The target is YaaA, a protein containing an S4 domain. The site combines a strand, a loop and a helix near its N-terminus with one face of a long helix further along the chain.

Target sequence: MEYKLFDEYITLQALLKELSIIHSGGAIKSFLANNVVLFNGEEEKRRGKKLRYGDVITIPSEELEITIVVPTQSEIEKYKKEVAERLRVSAIVKKMNKDNKKKQKKLQTKESNKTKRKPVRFPGI

The binder is a nanobody, numbered sequentially along its chain, and it starts as: QLQLVESGGGLVQAGGSLRLSCTASGSAYAMGWFRQGPGKEREFVAVINESGGITWYVDSVKGRFTISRDNAKNTLYLQMNSLKSEDTAVYYCAAVRGQYSNEVYWGKGTRVTVSS

Computed backbone of the complex, before any changes:
């Protein structure tokens, strides 16, 4: 399979995580202990190994061969739009969460004031 | 838990220049600048990939603004030249920690005011 790299390099750990071969950065040590990973035909055990255009990762246990490839100019333009949109959407979500937090804080203050404004007046008091 | 701190905002006359900085508490993947003008929504200004080899800008700032980064210092820059009154805004730094990460970190902003 081909992995399109939109930067100078990607680390082995990041590649495996992005391809969902591992679920987290914490899983990389166990994976490399239990599986052979070949970097350009030679075993690689370093999770921080930098992978660049033309590099090939082979994982025999997964029956995978991954070639790091240069994106086309069209793919770069699509990538640019997708990153900008992700950041734009995050700003909207952050504002929504901030507004919801203000609502919850206002509601908690209202409930707290209600509790303080309602002195305990049970029959035994 | 990536913290971003912007600096370099201030008052500048139209046609002037200003350089914004954003220092991150650690490494980041893509980084960018957004701005929010008075009574407006936060808008995209510029983004740079991790190595600095890929940059992109909103059309209104092309040729006037330059985004750059120094990864040894975990610092993002925005060089703003030929400033106009419509550039008046709070400028926000943003960062992601991975190529496909949905987790975005934001700074608190630095104010830029361009007077005529």
């Amino acid at each position: 399979m081909e992995y399109k790299l939109f930067d100078e390099y990607i680390t082995l750990q990041a590649l495996l995580k992005e391809l969902s071969i591992i679920h987290s950065g914490g899983a990389i040590k166990s994976f490399l202990a239990n599986n052979v990973v070949l970097f350009n035909g030679e075993e690689e055990k370093r999770r921080g190994k930098k992978l660049r255009y033309g590099d090939v990762i082979t994982i025999p246990s997964e029956e995978l061969e991954i070639t790091i490839v240069v994106p086309t100019q069209s793919e770069i333009e699509k990538y640019k739009k997708e990153v900008a949109e992700r950041l734009r959407v995050s700003a909207i979500v952050k504002k929504m969460n901030k507004d919801n937090k203000k609502k919850q804080k206002k509601l908690q203050t209202k409930e707290s004031n209600k509790t303080k404004r309602k002195p305990v007046r049970f029959p035994g008091i | 838990q990536l913290q971003l701190v912007e600096s370099g905002g201030g008052l500048v006359q139209a046609g002037g220049s200003l350089r914004l900085s954003c220092t991150a508490s650690g490494s980041a993947y893509a980084m960018g600048w957004f701005r929010q003008g008075p009574g407006k929504e936060r808008e995209f200004v510029a983004v740079i990939n991790e190595s600095g080899g890929i940059t992109w800008y909103v059309d209104s700032v092309k040729g006037r603004f330059t985004i750059s980064r120094d990864n040894a210092k975990n610092t993002l820059y925005l060089q703003m030249n030929s400033l106009k009154s419509e550039d008046t805004a709070v400028y926000y730094c943003a960062a992601v920690r991975g190529q496909y990460s949905n987790e975005v970190y934001w700074g608190k902003g630095t104010r830029v005011t361009v007077s005529s």

All structures and effects on binding described here are computed predictions, not laboratory measurements. Each candidate is made from and compared with the current lead, initially the starting design, and mutations are carried forward only where stated.

## Candidate 1

Binder Asn49 hydrogen-bonds to the backbone of target Phe6. Does serine in place of Asn49 tend to improve or spoil predicted binding?

It tends to spoil it. The candidate cannot be placed reliably on the target. Serine may be too short to reach the backbone as asparagine does.

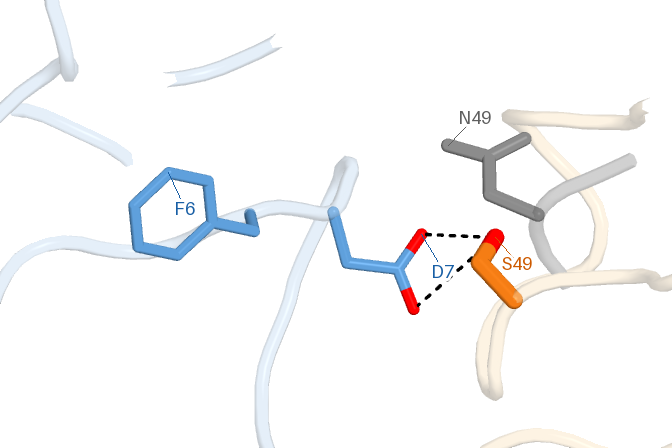
Serine (orange) in place of Asn49 (gray), with target Phe6 and Asp7 in blue. Throughout, dashed lines are the polar contacts of just the one model drawn; the text counts only contacts that most of the models share.

## Candidate 2

Binder Ser101 hydrogen-bonds through its backbone to target Arg86. Which is predicted to bind more tightly, the current lead or the candidate with glutamine in place of Ser101?

The current lead is. No dependable pose emerges for the candidate. Glutamine could offer the same backbone bond, so its extra bulk may be the difficulty.

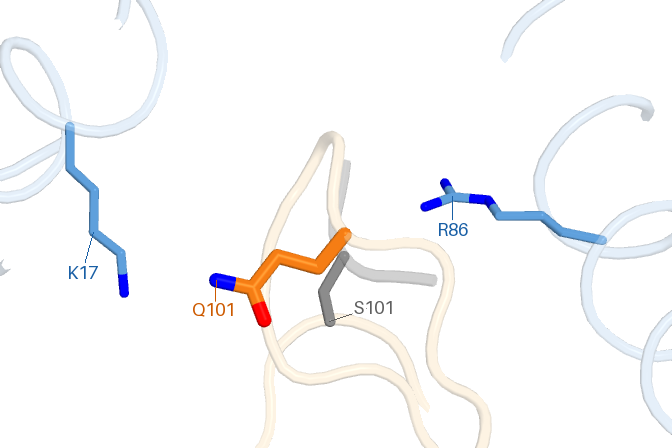
Glutamine in place of Ser101, with target Lys17 and Arg86.

## Candidate 3

Binder Ala94 just grazes target Leu87. What happens to modelled binding with methionine in place of Ala94?

It probably deteriorates. The pose becomes uncertain, perhaps because a space suited to a methyl group cannot hold a long side chain.

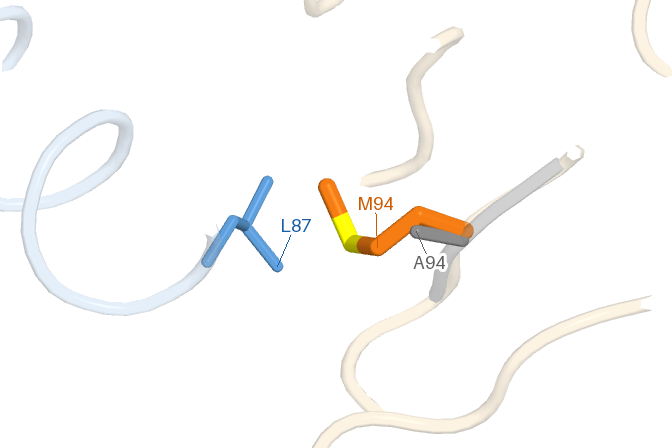
Methionine in place of Ala94, laid onto the earlier design's pose, with target Leu87.

## Candidate 4

Binder Gly98 lightly contacts target Glu18 and Arg86. What would you expect tryptophan in place of Gly98 to do to binding strength, if anything?

It is predicted to weaken it, and no trustworthy pose is found. The large ring may crowd the interface, or the binder's loop may need glycine's flexibility.

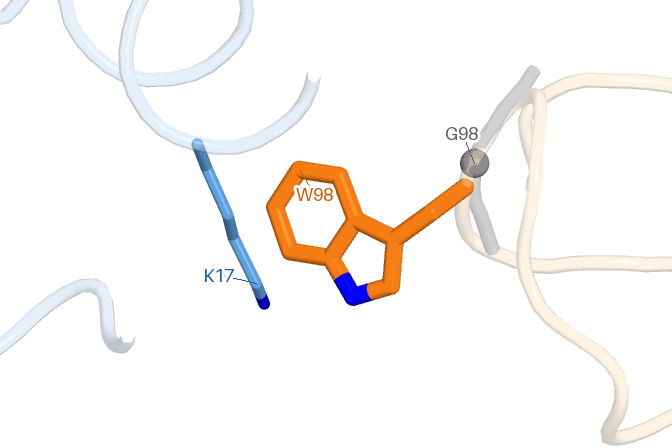
Tryptophan in place of Gly98, with target Lys17.

## Candidate 5

Binder Asn49 offers its amide to the backbone of target Phe6. Does tyrosine in place of Asn49 help or harm predicted binding?

It tends to harm it, leaving the binder's placement in doubt. Since a smaller and a larger hydroxyl-bearing residue both fall short, the position probably depends on the amide's particular reach and geometry.

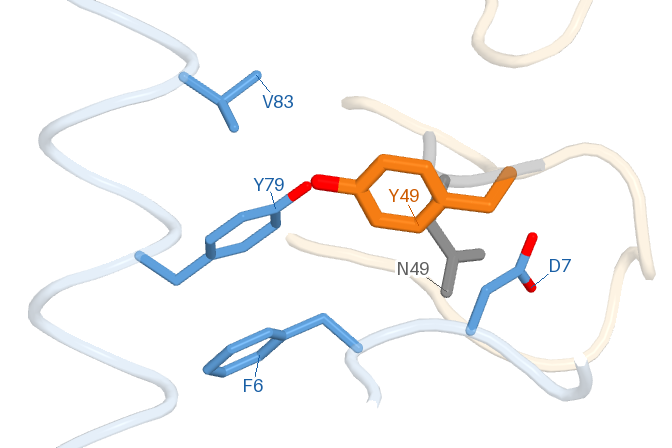
Tyrosine in place of Asn49, with target Phe6, Asp7, Tyr79 and Val83.

## Candidate 6

Binder Glu50 hydrogen-bonds through its backbone to target Asp7, and their side chains lie close together. Which should bind more tightly, the current lead or the candidate with arginine in place of Glu50?

The candidate, by a wide predicted margin, and it becomes the current lead. Arg50 keeps the backbone bond, rests against target Tyr9 and hydrogen-bonds to that residue's backbone. Binder Asn49 also gains contact with target Asp7, and binder Gln99 with target Tyr79. The benefit likely combines relief of repulsion between two acids with arginine's longer reach.

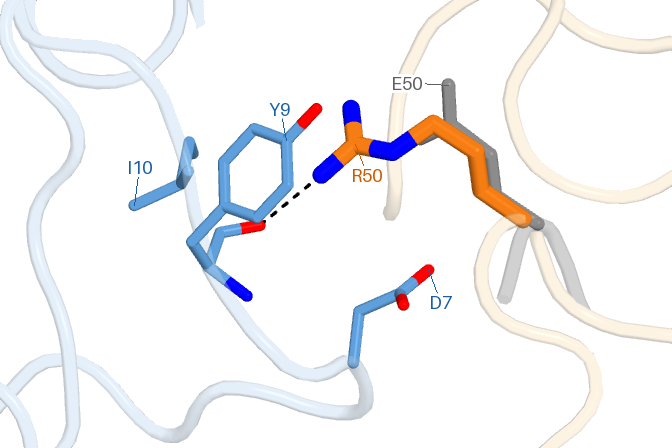
Arginine in place of Glu50, with target Asp7, Tyr9 and Ile10.

## Candidate 7

Binder Gly53 has no consistent contact with the target. What happens to computed binding with serine in place of Gly53?

It probably stays level, so the mutation is not kept. Serine finds no lasting partner either, which suggests that a small side chain is simply tolerated here.

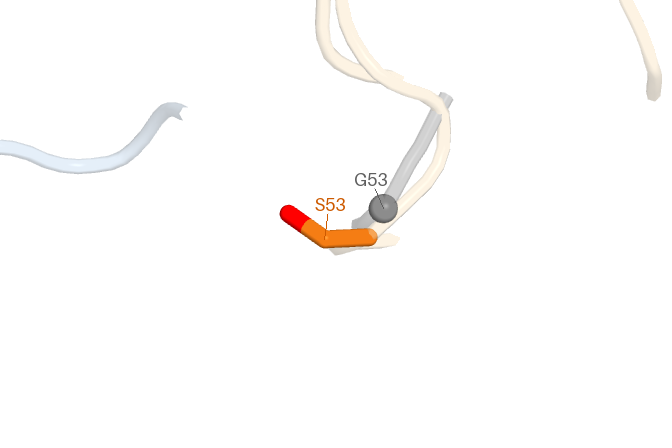
Serine in place of Gly53, with no target residue near enough to draw.

## Candidate 8

Binder Tyr29 brushes target Ile10, Thr11 and Ala14. What would you expect aspartate in place of Tyr29 to do to binding?

It is predicted to strengthen it, and Asp29 joins Arg50 in the current lead. Asp29 sits near the like charge of target Asp7, so its own contacts do not explain the gain. Elsewhere, binder Arg50 and Trp56 pick up contacts with target Asp7 and Tyr79 respectively, while binder Asn49 and Gln99 lose theirs with those residues. The benefit may be indirect.

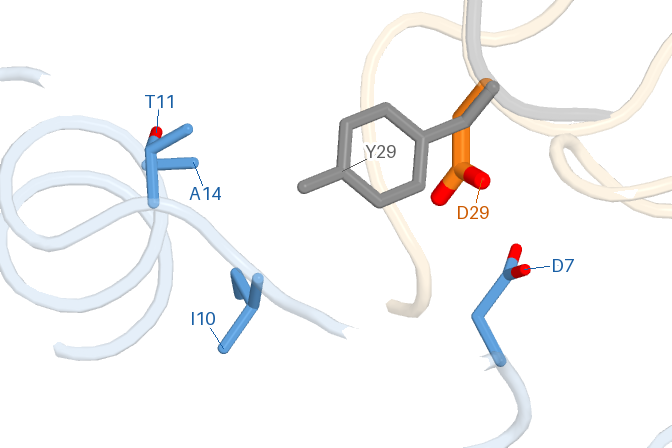
Aspartate in place of Tyr29, with target Asp7, Ile10, Thr11 and Ala14.

## Candidate 9

Binder Gly53 still lacks a regular target partner. With Asp29 now in the binder, does serine in place of Gly53 improve or spoil predicted binding?

It seems to do neither, and glycine stays. Serine now skims target Asp7, apparently too lightly to matter.

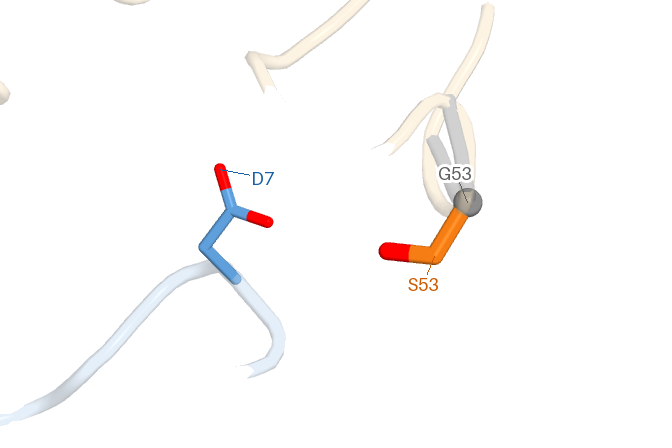
Serine in place of Gly53, with target Asp7.

## Candidate 10

Binder Asn102 makes only glancing contact with target Arg86. Which is modelled to bind more tightly, the current lead or the candidate with glutamate in place of Asn102?

The current lead, by far. Glu102 holds no stable contact, the pose shifts, and binder Trp56 loses its contacts with target Tyr79 and Val83 and its bond to the backbone of target Lys80. An acid near arginine might seem attractive, but asparagine may matter more for shaping the binder's loop.

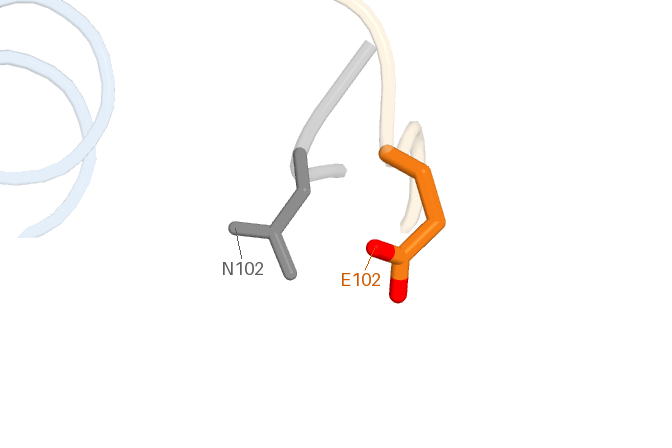
Glutamate in place of Asn102, with the old binder laid onto the new pose and no target residue near enough to draw.

## Candidate 11

Binder Tyr100 lies against target Tyr3 and hydrogen-bonds through its backbone to target Glu18. What happens to predicted binding with aspartate in place of Tyr100?

It probably deteriorates. Asp100 has no steady partner, binder Gln99 loses its bond to the backbone of target Lys4, and binder Asp29 no longer sits close to target Asp7. Losing the ring and bringing an acid toward target Glu18 may both contribute.

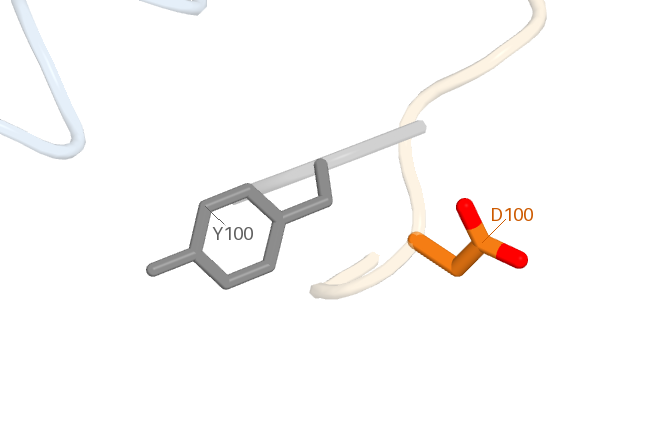
Aspartate in place of Tyr100, with the old binder laid onto the new pose and no target residue within drawing range.

## Candidate 12

Binder Gln99 nestles against target Tyr3, Leu5 and Phe6. It hydrogen-bonds to target Tyr3 and the backbones of target Lys4 and Phe6, while its own backbone bonds to target Glu18 and Arg86. What would you expect of leucine in place of Gln99?

Binding is predicted to weaken. The binder adopts another pose, with Leu99 against target Arg88. Leucine's side chain cannot form hydrogen bonds, so an anchoring network is probably lost.

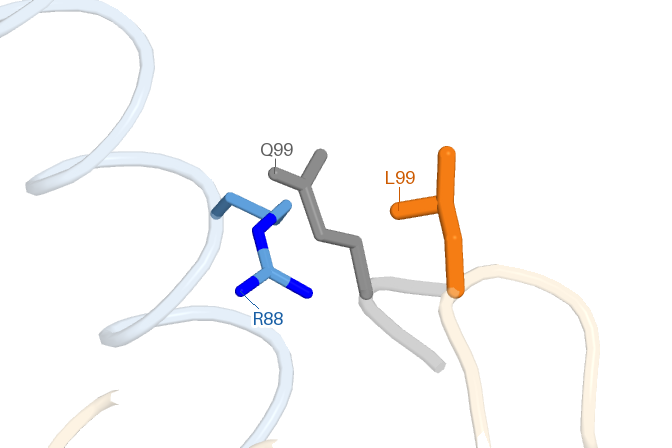
Leucine in place of Gln99, with target Arg88 and the old binder laid onto the new pose.

## Candidate 13

Binder Ser51 hydrogen-bonds to target Asp7 through both backbone and side chain, and touches target Glu8. Does lysine in place of Ser51 improve or spoil computed binding?

It spoils it severely. The binder sits differently, and Lys51 makes no persistent contact. Although lysine complements the nearby acids in charge, this spot appears to need a short hydroxyl that fits closely.

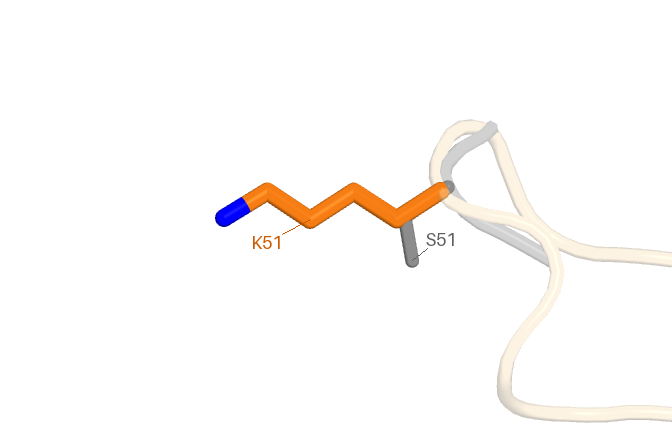
Lysine in place of Ser51, with the old binder laid onto the new pose and no target residue close enough to show.

## Candidate 14

Binder Val96 only just reaches target Arg86 and Leu87. Which is predicted to bind more tightly, the current lead or the candidate with leucine in place of Val96?

The current lead is. Leu96 presses against target Val83, Arg86 and Leu87, but binder Ile54 loses contact with target Phe6, and binder Gln99 with target Leu5. More bulk against the long helix may ease the binder away from the target's N-terminal segment.

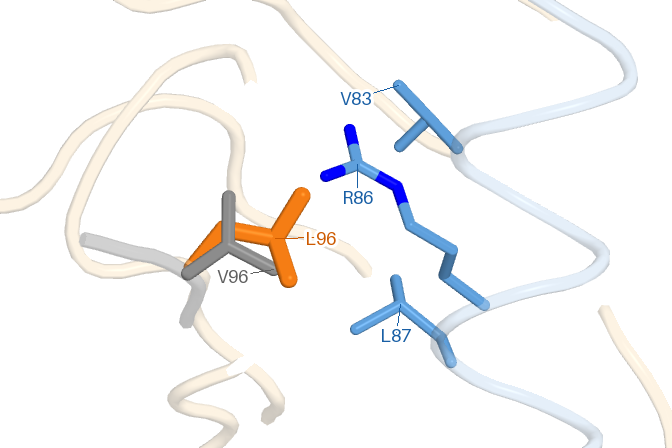
Leucine in place of Val96, with target Val83, Arg86 and Leu87.

## Candidate 15

Binder Val104 sits against target Arg86, Leu87 and Ser90. What happens to modelled binding with lysine in place of Val104?

It probably deteriorates sharply. In a different pose, Lys104 contacts target Met96 and the like-charged target Lys95, and forms a salt bridge with target Asp99. The original patch likely suits a compact nonpolar group better than a positive charge beside target Arg86.

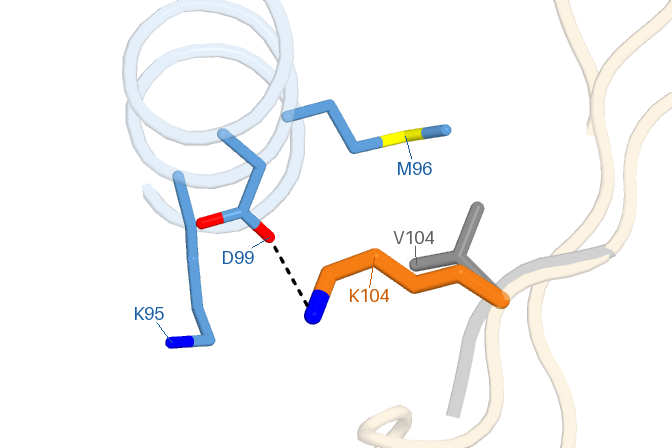
Lysine in place of Val104, with target Lys95, Met96 and Asp99 and the old binder laid onto the new pose.

## Candidate 16

Binder Trp56 covers target Tyr79, Lys80 and Val83 and hydrogen-bonds to the backbone of that lysine. What would you expect aspartate in place of Trp56 to do to binding?

It is predicted to weaken it greatly. Asp56 touches only target Lys80. Binder Val47 now meets target Val83, and binder Asn49 and Ile54 meet target Tyr79, while binder Gln99 loses target Leu5. The new contacts apparently cannot replace the broad indole ring.

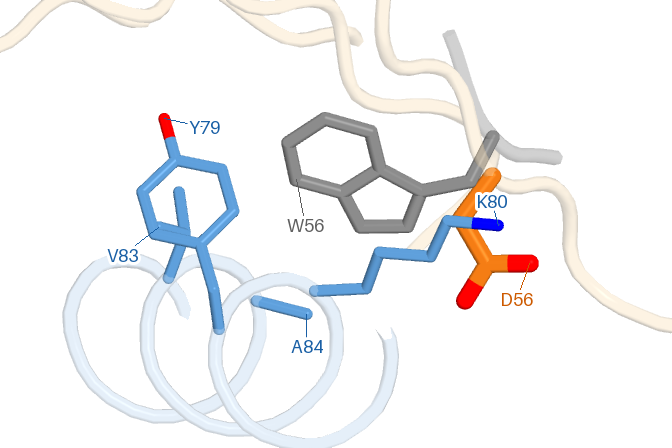
Aspartate in place of Trp56, with target Tyr79, Lys80, Val83 and Ala84.

## Candidate 17

Binder Ile54 fits against target Phe6, Ile76 and Lys80. Does asparagine in place of Ile54 help or harm predicted binding?

It harms it greatly, and no reliable pose remains. Isoleucine bridges the target's loop and long helix, and a polar amide is probably ill suited to that largely nonpolar surface.

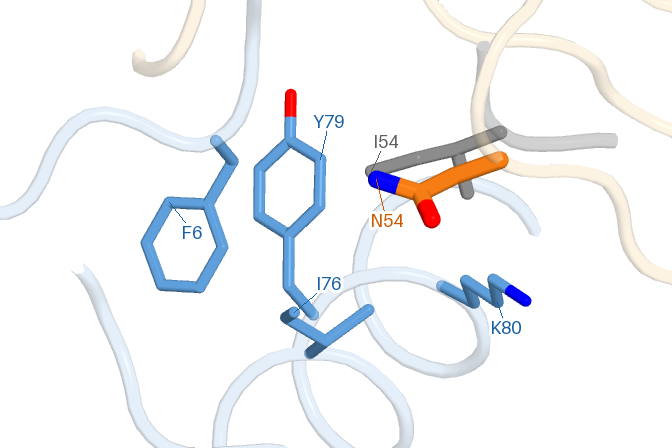
Asparagine in place of Ile54, with target Phe6, Ile76, Tyr79 and Lys80.

## Candidate 18

Binder Val96 makes faint contact with target Arg86 and Leu87. Which should bind more tightly, the current lead or the candidate with methionine in place of Val96?

The current lead, by a large predicted margin. Met96 leans on target Leu87, and binder Tyr100 settles against target Glu18. However, binder Gln99 no longer rests on target Tyr3 and Leu5 or bonds to the backbone of target Phe6. As with leucine, a longer side chain seems to disturb contacts elsewhere.

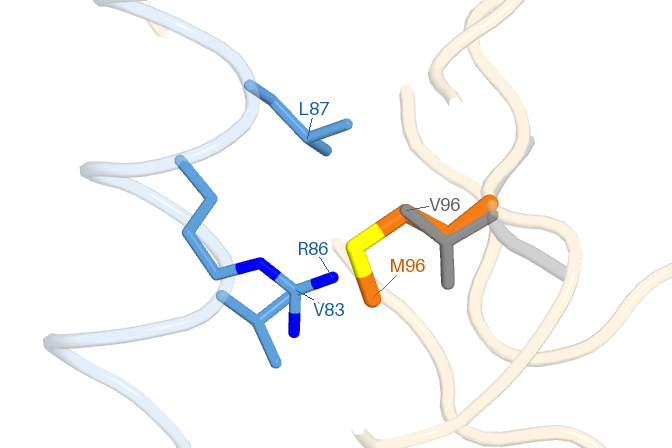
Methionine in place of Val96, with target Val83, Arg86 and Leu87.

## What the predictions favor

The best design overall carries arginine in place of Glu50 and aspartate in place of Tyr29. It is predicted to bind far better than the start, with a confidently modelled interface.

Final sequence: QLQLVESGGGLVQAGGSLRLSCTASGSADAMGWFRQGPGKEREFVAVINRSGGITWYVDSVKGRFTISRDNAKNTLYLQMNSLKSEDTAVYYCAAVRGQYSNEVYWGKGTRVTVSS

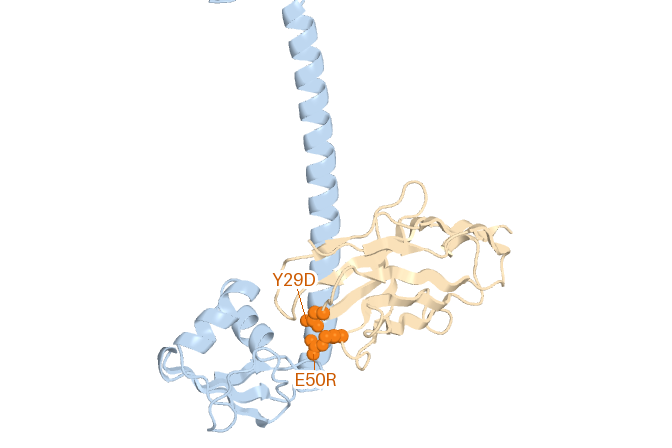
The whole final complex, with the target pale blue, the binder pale orange, and binder Asp29 and Arg50 as orange spheres.

Against the target's N-terminal region, the predictions favor precise hydrogen bonding: amides at binder positions 49 and 99, a small hydroxyl at 51, and arginine rather than glutamate at 50, with an aromatic ring at 100 alongside. Aspartate is preferred over tyrosine at 29 for unclear reasons, and 53 accepts glycine or serine.

Along the long helix, they favor nonpolar side chains from the binder: isoleucine at 54, a broad aromatic ring at 56 and compact valine at 104. Binder Phe34, Phe44 and Trp106 also line this helix, though no candidate tests them.

The predictions disfavor extra bulk at binder positions 94, 96, 98 and 101, lysine at 51 or 104, and acids at 56, 100 or 102. Added contacts or a seemingly complementary charge appear to be worth little when they unsettle the fit across both parts of the site.